# Reading a nanobody interface on a DUF6228 family protein

The surface this nanobody covers on its target, a DUF6228 family protein, consists of short stretches of strand bordered by loops. The strands present a glycine, a leucine and a tryptophan, while the loops supply aspartates, arginines and a histidine.

Target sequence: MSPRPPEAGAAARLVVRCGNAPGVRVTLGDRRRPDEDTVAFSVRLRGEGLSAKVDDVGLWVWDEDRLPDFFDGLAADVRGWSGERRWTGHRLALSAVFAPGGRVGLTWTVRPRLPAGASWEAALTTWLDAGRQTADLAAGLRGFLGRPYGAA

Starting nanobody: QVQLQESGGGSVQAGGSLKLSCAASGRTFDIYTIGWFRQAPGQDREFVATIFRTGGTAYADSVKGRFTISRDNAKNTGYLQMNSLKPEDTAVYYCAAAAGIQSKTEEFYDYWGQGTQVTVSS

The predicted pose of the binder on its target:
């Protein structure tokens, strides 16, 4: 019997590439459902001199401050915003700034749970064009997370 | 860092009630989800209840209608009201906290109390 395929409509991973630096990327993968209300996945940051992965980033499907809604908001505001827009979740935080030329700097910060009080965090910024690329990211995230996140 | 301490455990007869408290120190309580888990002798630790920072709750099926989770952010304290207690509720009860998530799965809770014993005799 073949391994069970992913859920219908769910992509196996999401890769976010920095527009001017193709070796700089963020990958979401290893999506699973540890219980009926939780989606979990890994986040990997890669750049020159940086390789970091945090397993078991979790989202609760009933959150009022939802990650898909954060990305939808970035995509909708193609004319920009001042200051920093933030989303903070479990072991993952995002910060977005709007720069001249219609560019969005999206900083991904990850913090693993480590034994014996050990700690690190890593951060990586991916630059995306406002409009098409931020819309592709928002749609890609919903496709990666699947139901209930991937449908209205 | 947050530190958690449970209180309110003890012995009661079946049908009785207890109220557990989870006092937090170190940081403001209001950014954390609070969860309660329990472990009976010889069993895996199991989920009991959770309350999100803004008040949303979830319960294990075995305790729905009998237990109520609540929080008082001004006092940095979470609570578990346990009514209609049964001998199978006998366990060590643990308070746990997580930032940025609510879950029935213990692996997402980063901070844990040392536990308080609840014993329900028939």

Structures and binding changes here all come from computation, with nothing measured in the lab. Numbering runs sequentially along each chain rather than by an antibody scheme. Every swap falls in the nanobody's CDR3 loop and is compared with the parent sequence, the best design so far.

## 1. p.Gln102Phe

Nanobody Gln102 rests against target Trp60. Once p.Gln102Phe is in the sequence, predicted affinity is much higher, and the variant becomes the parent sequence.

Phe102 meets the same tryptophan, and its aromatic ring probably suits the indole better than a polar amide does. Elsewhere, nanobody Arg53 gains a salt bridge to target Asp63, while nanobody Ser103 loses its hydrogen bonds.

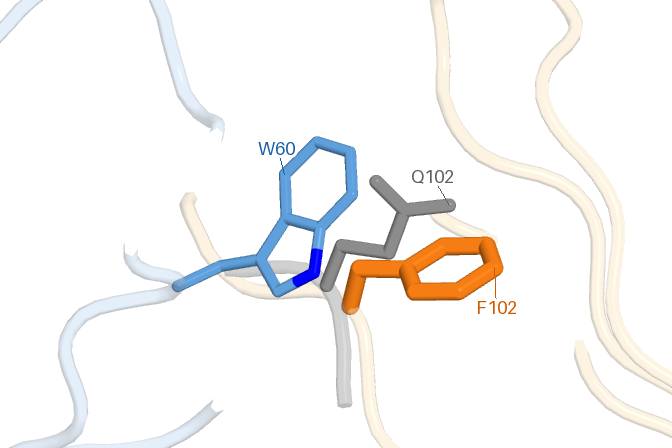
The p.Gln102Phe swap beside Trp60, with the old side chain gray, the new one orange and target residues blue. Dashes in these pictures mark polar contacts in a single prediction; a bond that most other predictions lack is treated as absent in the text.

## 2. p.Phe108Leu

Nanobody Phe108 contacts target Pro34, Ala40, Asp56, Gly58 and His90, and forms a backbone hydrogen bond with His90. Binding-wise, the p.Phe108Leu variant is predicted to be improved, so it is carried forward.

Leucine keeps only the Asp56 and His90 contacts, including that bond, but nanobody Ser103 and Thr105 gain hydrogen bonds to target Asp35. Removing the bulky ring may let the loop settle more comfortably.

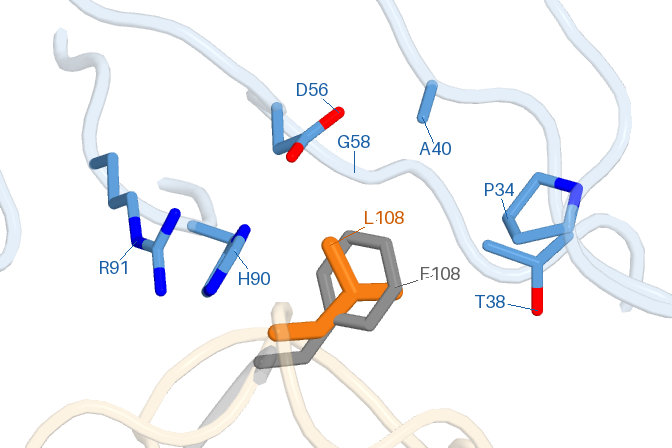
The p.Phe108Leu swap among target Pro34, Asp56, Gly58 and His90.

## 3. p.Gly100Tyr

Nanobody Gly100 only grazes target Gly58, Asp63, Gly89 and His90. In the model, the p.Gly100Tyr variant binds about as tightly as the parent sequence, which stays.

Tyrosine lies against target Thr88 and Gly89. There seems to be room for a ring here, but little reward.

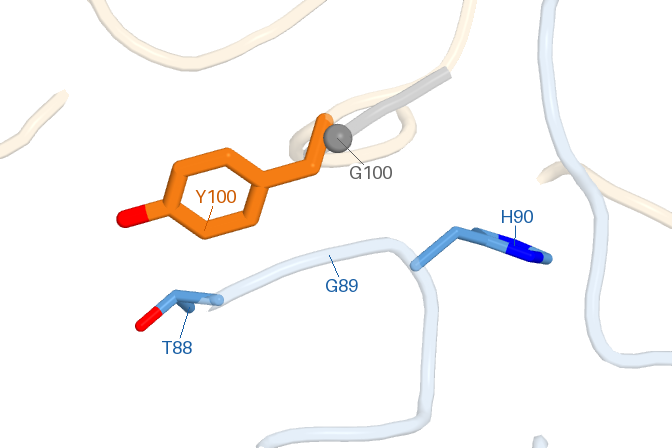
The p.Gly100Tyr swap near target Thr88, Gly89 and His90.

## 4. p.Ser103Asn

Nanobody Ser103 hydrogen-bonds to target Asp35. With p.Ser103Asn in place, predicted affinity is much lower, and serine stays.

The variant cannot be placed reliably on the target. Asparagine can also donate hydrogen bonds, but may be too large for a spot that fits a hydroxyl.

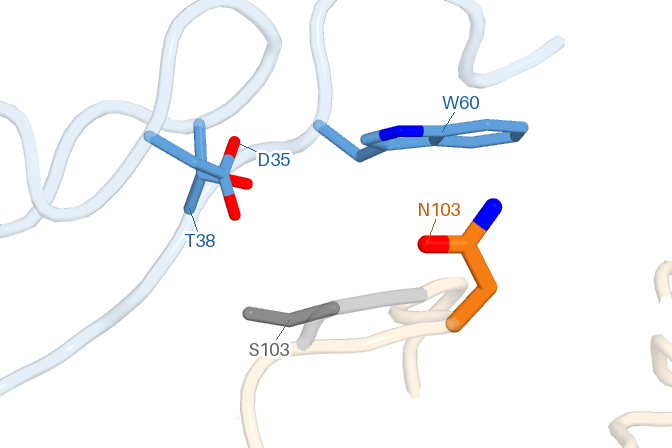
The p.Ser103Asn swap with target Asp35, Thr38 and Trp60.

## 5. p.Leu108Arg

Nanobody Leu108 sits against target Asp56 and His90. Predicted binding of the p.Leu108Arg variant is severely impaired, and the swap is dropped.

No dependable binding arrangement emerges. Despite the nearby aspartate, a long, charged side chain is probably hard to accommodate here.

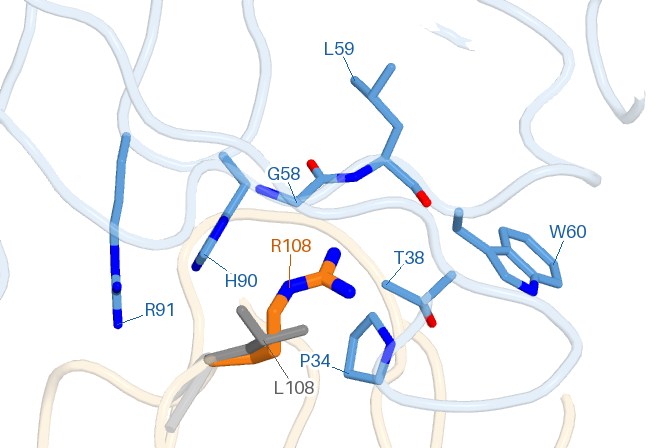
The p.Leu108Arg variant laid onto the earlier design's pose, near target Gly58, His90 and Arg91.

## 6. p.Leu108Ile

Here an isomer replaces nanobody Leu108, the neighbour of target Asp56 and His90. The modelled p.Leu108Ile complex is less tight than that of the parent sequence, so leucine stays.

Isoleucine holds His90 but loses Asp56, and nanobody Ser103 and Thr105 lose their hydrogen bonds to target Asp35. Branching next to the backbone may be the wrong shape.

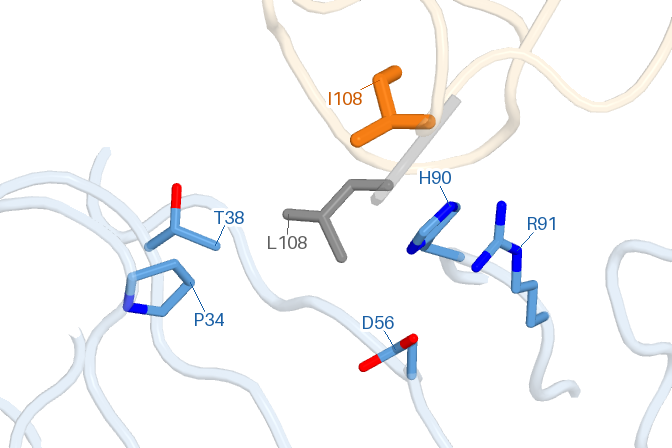
The p.Leu108Ile swap near target Asp56 and His90.

## 7. p.Glu107Arg

Nanobody Glu107 makes a backbone hydrogen bond with target Arg91, and in the starting design its charge lies near target Asp56. Once p.Glu107Arg is introduced, predicted affinity is higher, giving a new parent sequence.

Arginine keeps the backbone bond, leans on Asp56 and forms a salt bridge with it. Relief of repulsion between acids is a plausible cause, as is the added packing.

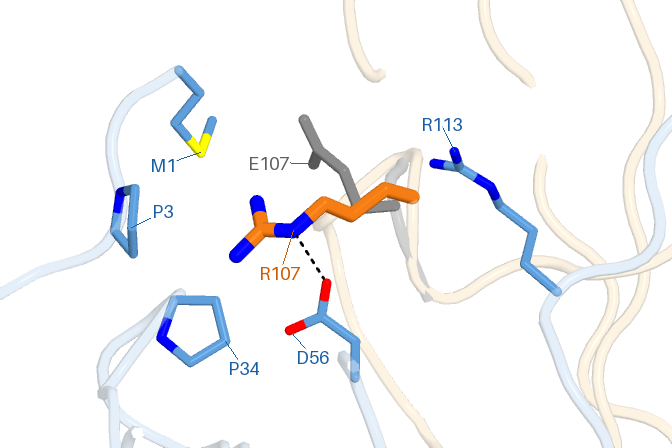
The p.Glu107Arg swap with target Pro34, Asp56 and Arg113.

## 8. p.Leu108Met

Nanobody Leu108 still contacts target Asp56 and His90. Binding-wise, the p.Leu108Met variant is predicted to be essentially unchanged, and the parent sequence stands.

Methionine preserves both contacts and adds a backbone hydrogen bond with target Arg91. Being nonpolar, flexible and similar in size, it probably fills the space much as leucine does.

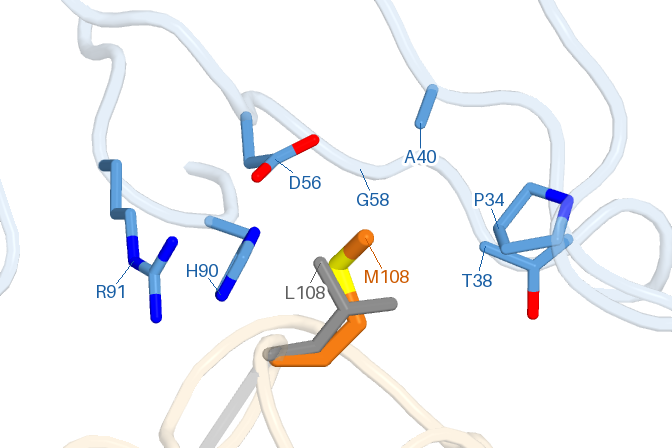
The p.Leu108Met swap near target Asp56, His90 and Arg91.

## 9. p.Leu108Ile

Isoleucine again replaces nanobody Leu108 beside target Asp56 and His90, now with Arg107 next door. The variant is expected to bind less tightly than the parent sequence and is set aside.

The Asp56 contact again disappears, and nanobody Ile101 pulls away from target Leu59 and Trp60. The repeat supports a shape mismatch with either neighbour at 107.

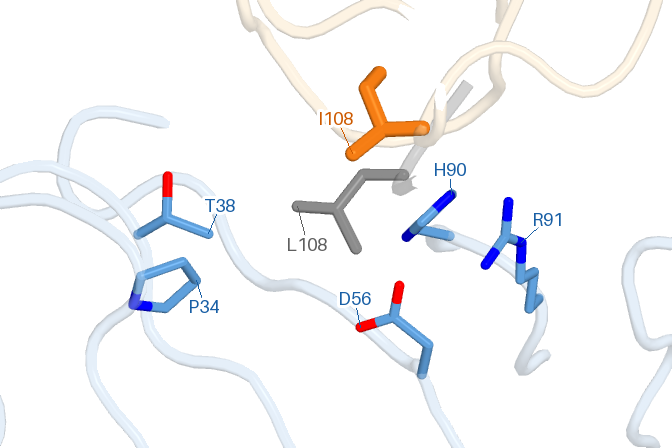
The p.Leu108Ile swap among target Pro34, Thr38, Asp56 and His90.

## 10. p.Arg107Ile

Nanobody Arg107 lies against target Asp56 and pairs with its charge. With p.Arg107Ile in the sequence, predicted affinity is about the same, so arginine remains.

Isoleucine cannot form the salt bridge, yet keeps the packing and the backbone bond with target Arg91. This suggests that the gain in trial 7 owes more to removing glutamate, or to packing, than to positive charge.

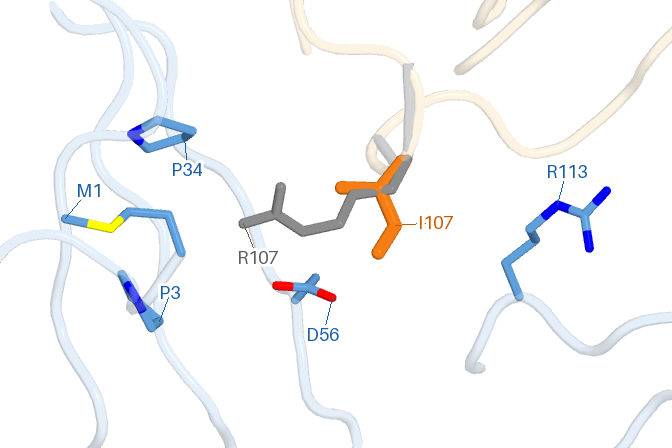
The p.Arg107Ile swap with target Pro34, Asp56 and Arg113.

## 11. p.Asp110Ala

Nanobody Asp110 forms a salt bridge with target Arg91. Modelled binding of the p.Asp110Ala variant is greatly impaired, and aspartate stays.

The model finds no convincing placement for this variant. A methyl group cannot pair with arginine, so an important anchor is probably gone.

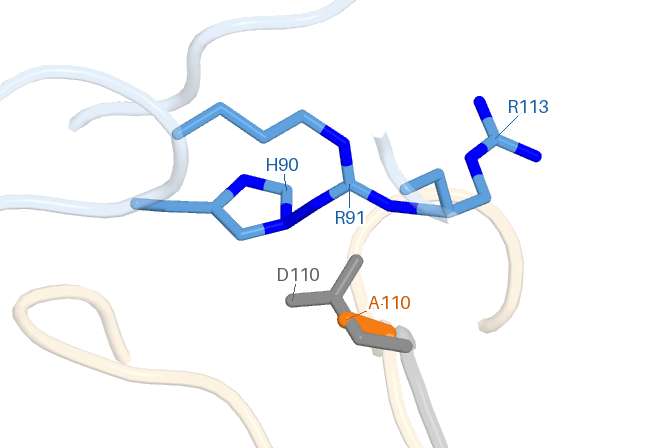
The p.Asp110Ala swap near target His90, Arg91 and Arg113.

## 12. p.Ile101Leu

Nanobody Ile101 nestles against target Gly58, Leu59, Trp60 and His90. The p.Ile101Leu variant is predicted to bind far less tightly than the parent sequence and is discarded.

Leucine retains Gly58 and His90 but misses Leu59 and Trp60. Moving the branch seems to spoil a close fit, reversing the preference at position 108.

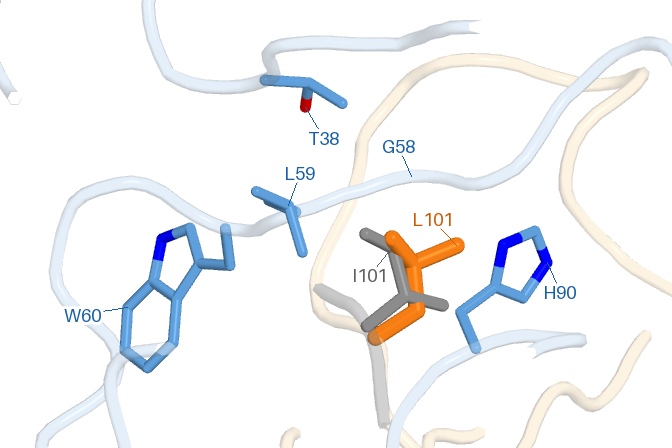
The p.Ile101Leu swap with target Gly58, Leu59, Trp60 and His90.

## 13. p.Leu108Gln

Nanobody Leu108 offers a hydrocarbon surface to target Asp56 and His90. Once p.Leu108Gln is present, predicted affinity is lower, and leucine is kept.

Glutamine hydrogen-bonds to both residues, but nanobody Ile101 loses target Leu59 and Trp60. The polar bonds apparently fail to make up for the lost nonpolar packing.

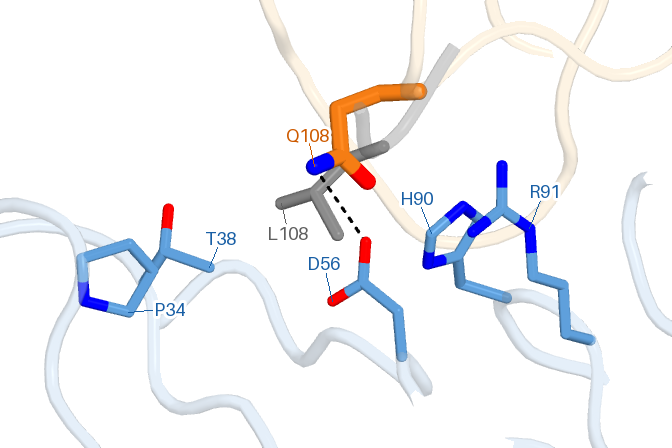
The p.Leu108Gln swap near target Asp56 and His90.

## 14. p.Asp110Tyr

An aromatic residue now replaces nanobody Asp110, the charge partner of target Arg91. Binding-wise, the p.Asp110Tyr variant is predicted to be badly impaired, so the parent sequence holds.

Its position on the target is too uncertain to interpret. Since small alanine and large tyrosine both fare poorly, the missing negative charge is the likeliest explanation.

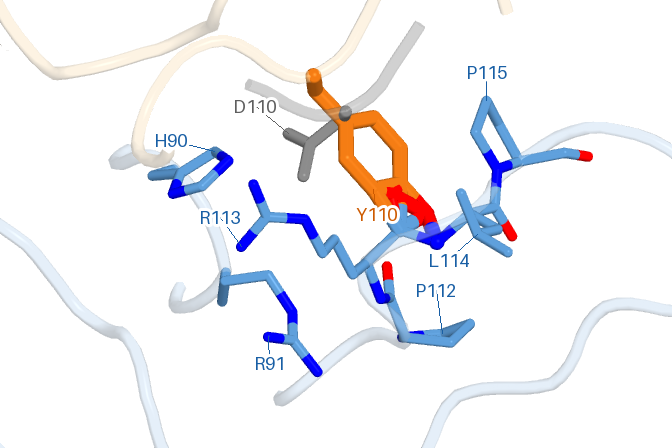
The p.Asp110Tyr swap among target Arg91, Pro112, Arg113 and Leu114.

## 15. p.Lys104Asn

Nanobody Lys104 makes only glancing contact with target Asp35. The computed p.Lys104Asn complex is less tight than that of the parent sequence, and lysine stays.

Asparagine is just as peripheral, though nanobody Ile101 loses target Leu59 and Trp60. The local contacts do not explain the result; longer-range attraction between lysine and this acidic loop is one possibility.

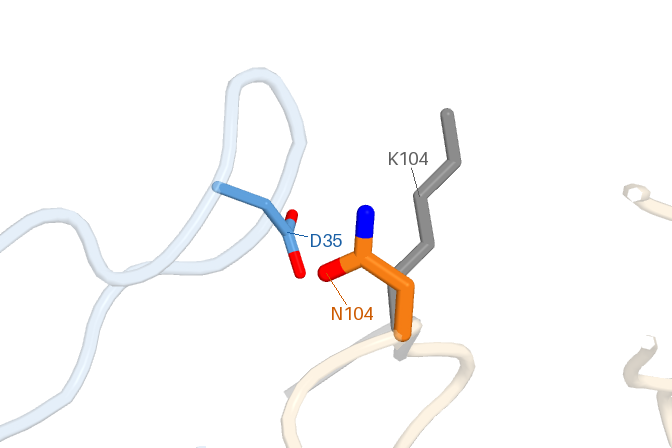
The p.Lys104Asn swap beside target Asp35.

## 16. p.Thr105Arg

Nanobody Thr105 rests on target Pro34 and hydrogen-bonds to target Asp35. With p.Thr105Arg in place, predicted affinity is lower, and the swap is not kept.

Arginine gains a salt bridge to Asp35 and a hydrogen bond to the Pro34 backbone. However, nanobody Ile101 loses target Leu59 and Trp60, and nanobody Arg107 no longer lies snugly against target Asp56. The longer side chain may displace the loop.

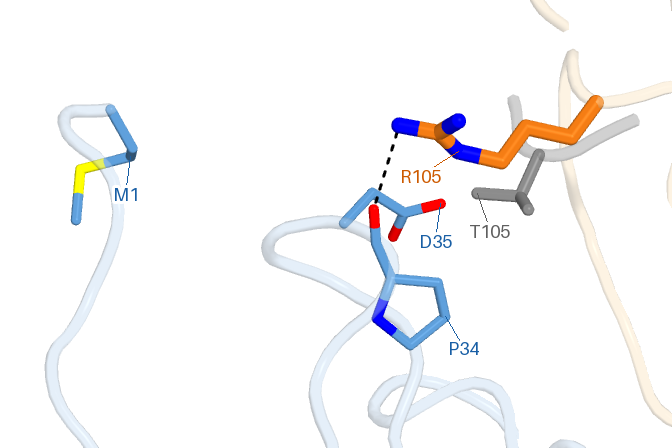
The p.Thr105Arg swap with target Met1, Pro34 and Asp35.

## 17. p.Phe102Trp

Nanobody Phe102 lies against target Trp60. Predicted binding of the p.Phe102Trp variant is impaired, so phenylalanine stays.

Tryptophan touches the same residue, leaving no clear explanation in the contacts. The larger ring system may simply fit less well.

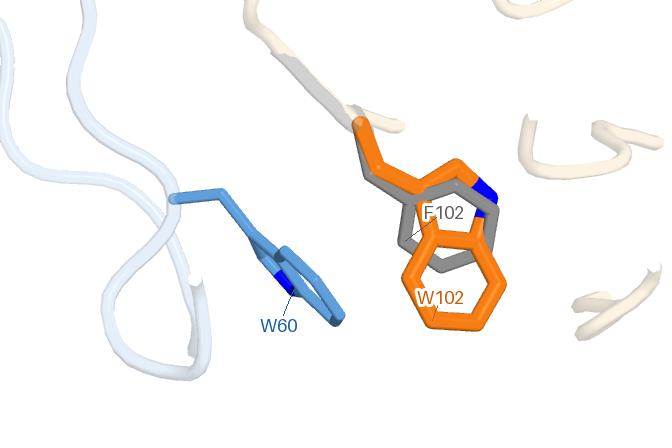
The p.Phe102Trp swap beside target Trp60.

## What this target wants from a binder

The best design overall carries p.Gln102Phe, p.Phe108Leu and p.Glu107Arg. It has a confidently modelled interface and is predicted to bind far better than the starting nanobody.

Final nanobody: QVQLQESGGGSVQAGGSLKLSCAASGRTFDIYTIGWFRQAPGQDREFVATIFRTGGTAYADSVKGRFTISRDNAKNTGYLQMNSLKPEDTAVYYCAAAAGIFSKTERLYDYWGQGTQVTVSS

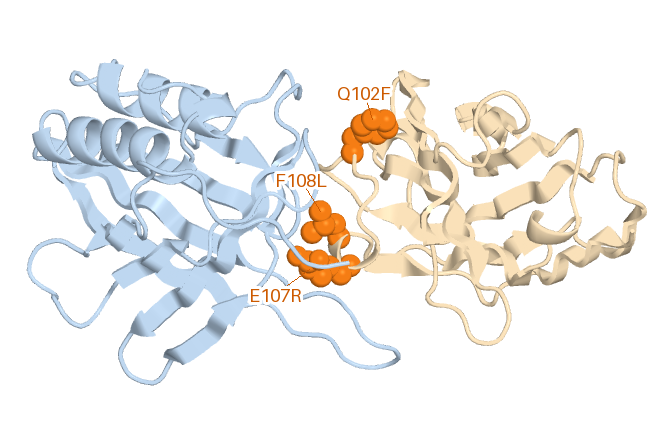
The whole final complex, with the target pale blue, the nanobody pale orange and the side chains that differ from the start as orange spheres.

The predictions favor a closely fitted nonpolar core. Nanobody Ile101 covers target Gly58, Leu59, Trp60 and His90, while nanobody Phe102, joined by Phe52 from CDR2, meets target Trp60. Position 108 does best with leucine or methionine against target Asp56 and His90.

Around that core, they favor nanobody Asp110 opposite target Arg91, the small hydroxyl residues Ser103 and Thr105 at target Asp35, and lysine over asparagine at 104. Position 107 accepts arginine or isoleucine, and position 100 tolerates tyrosine without benefit.

The choices to avoid, by these predictions, are leucine at 101, glutamine or tryptophan at 102, larger residues at 103 or 105, glutamate at 107, and loss of the acid at 110. At 108, aromatic, beta-branched, polar and charged side chains all fall short, even when they add contacts.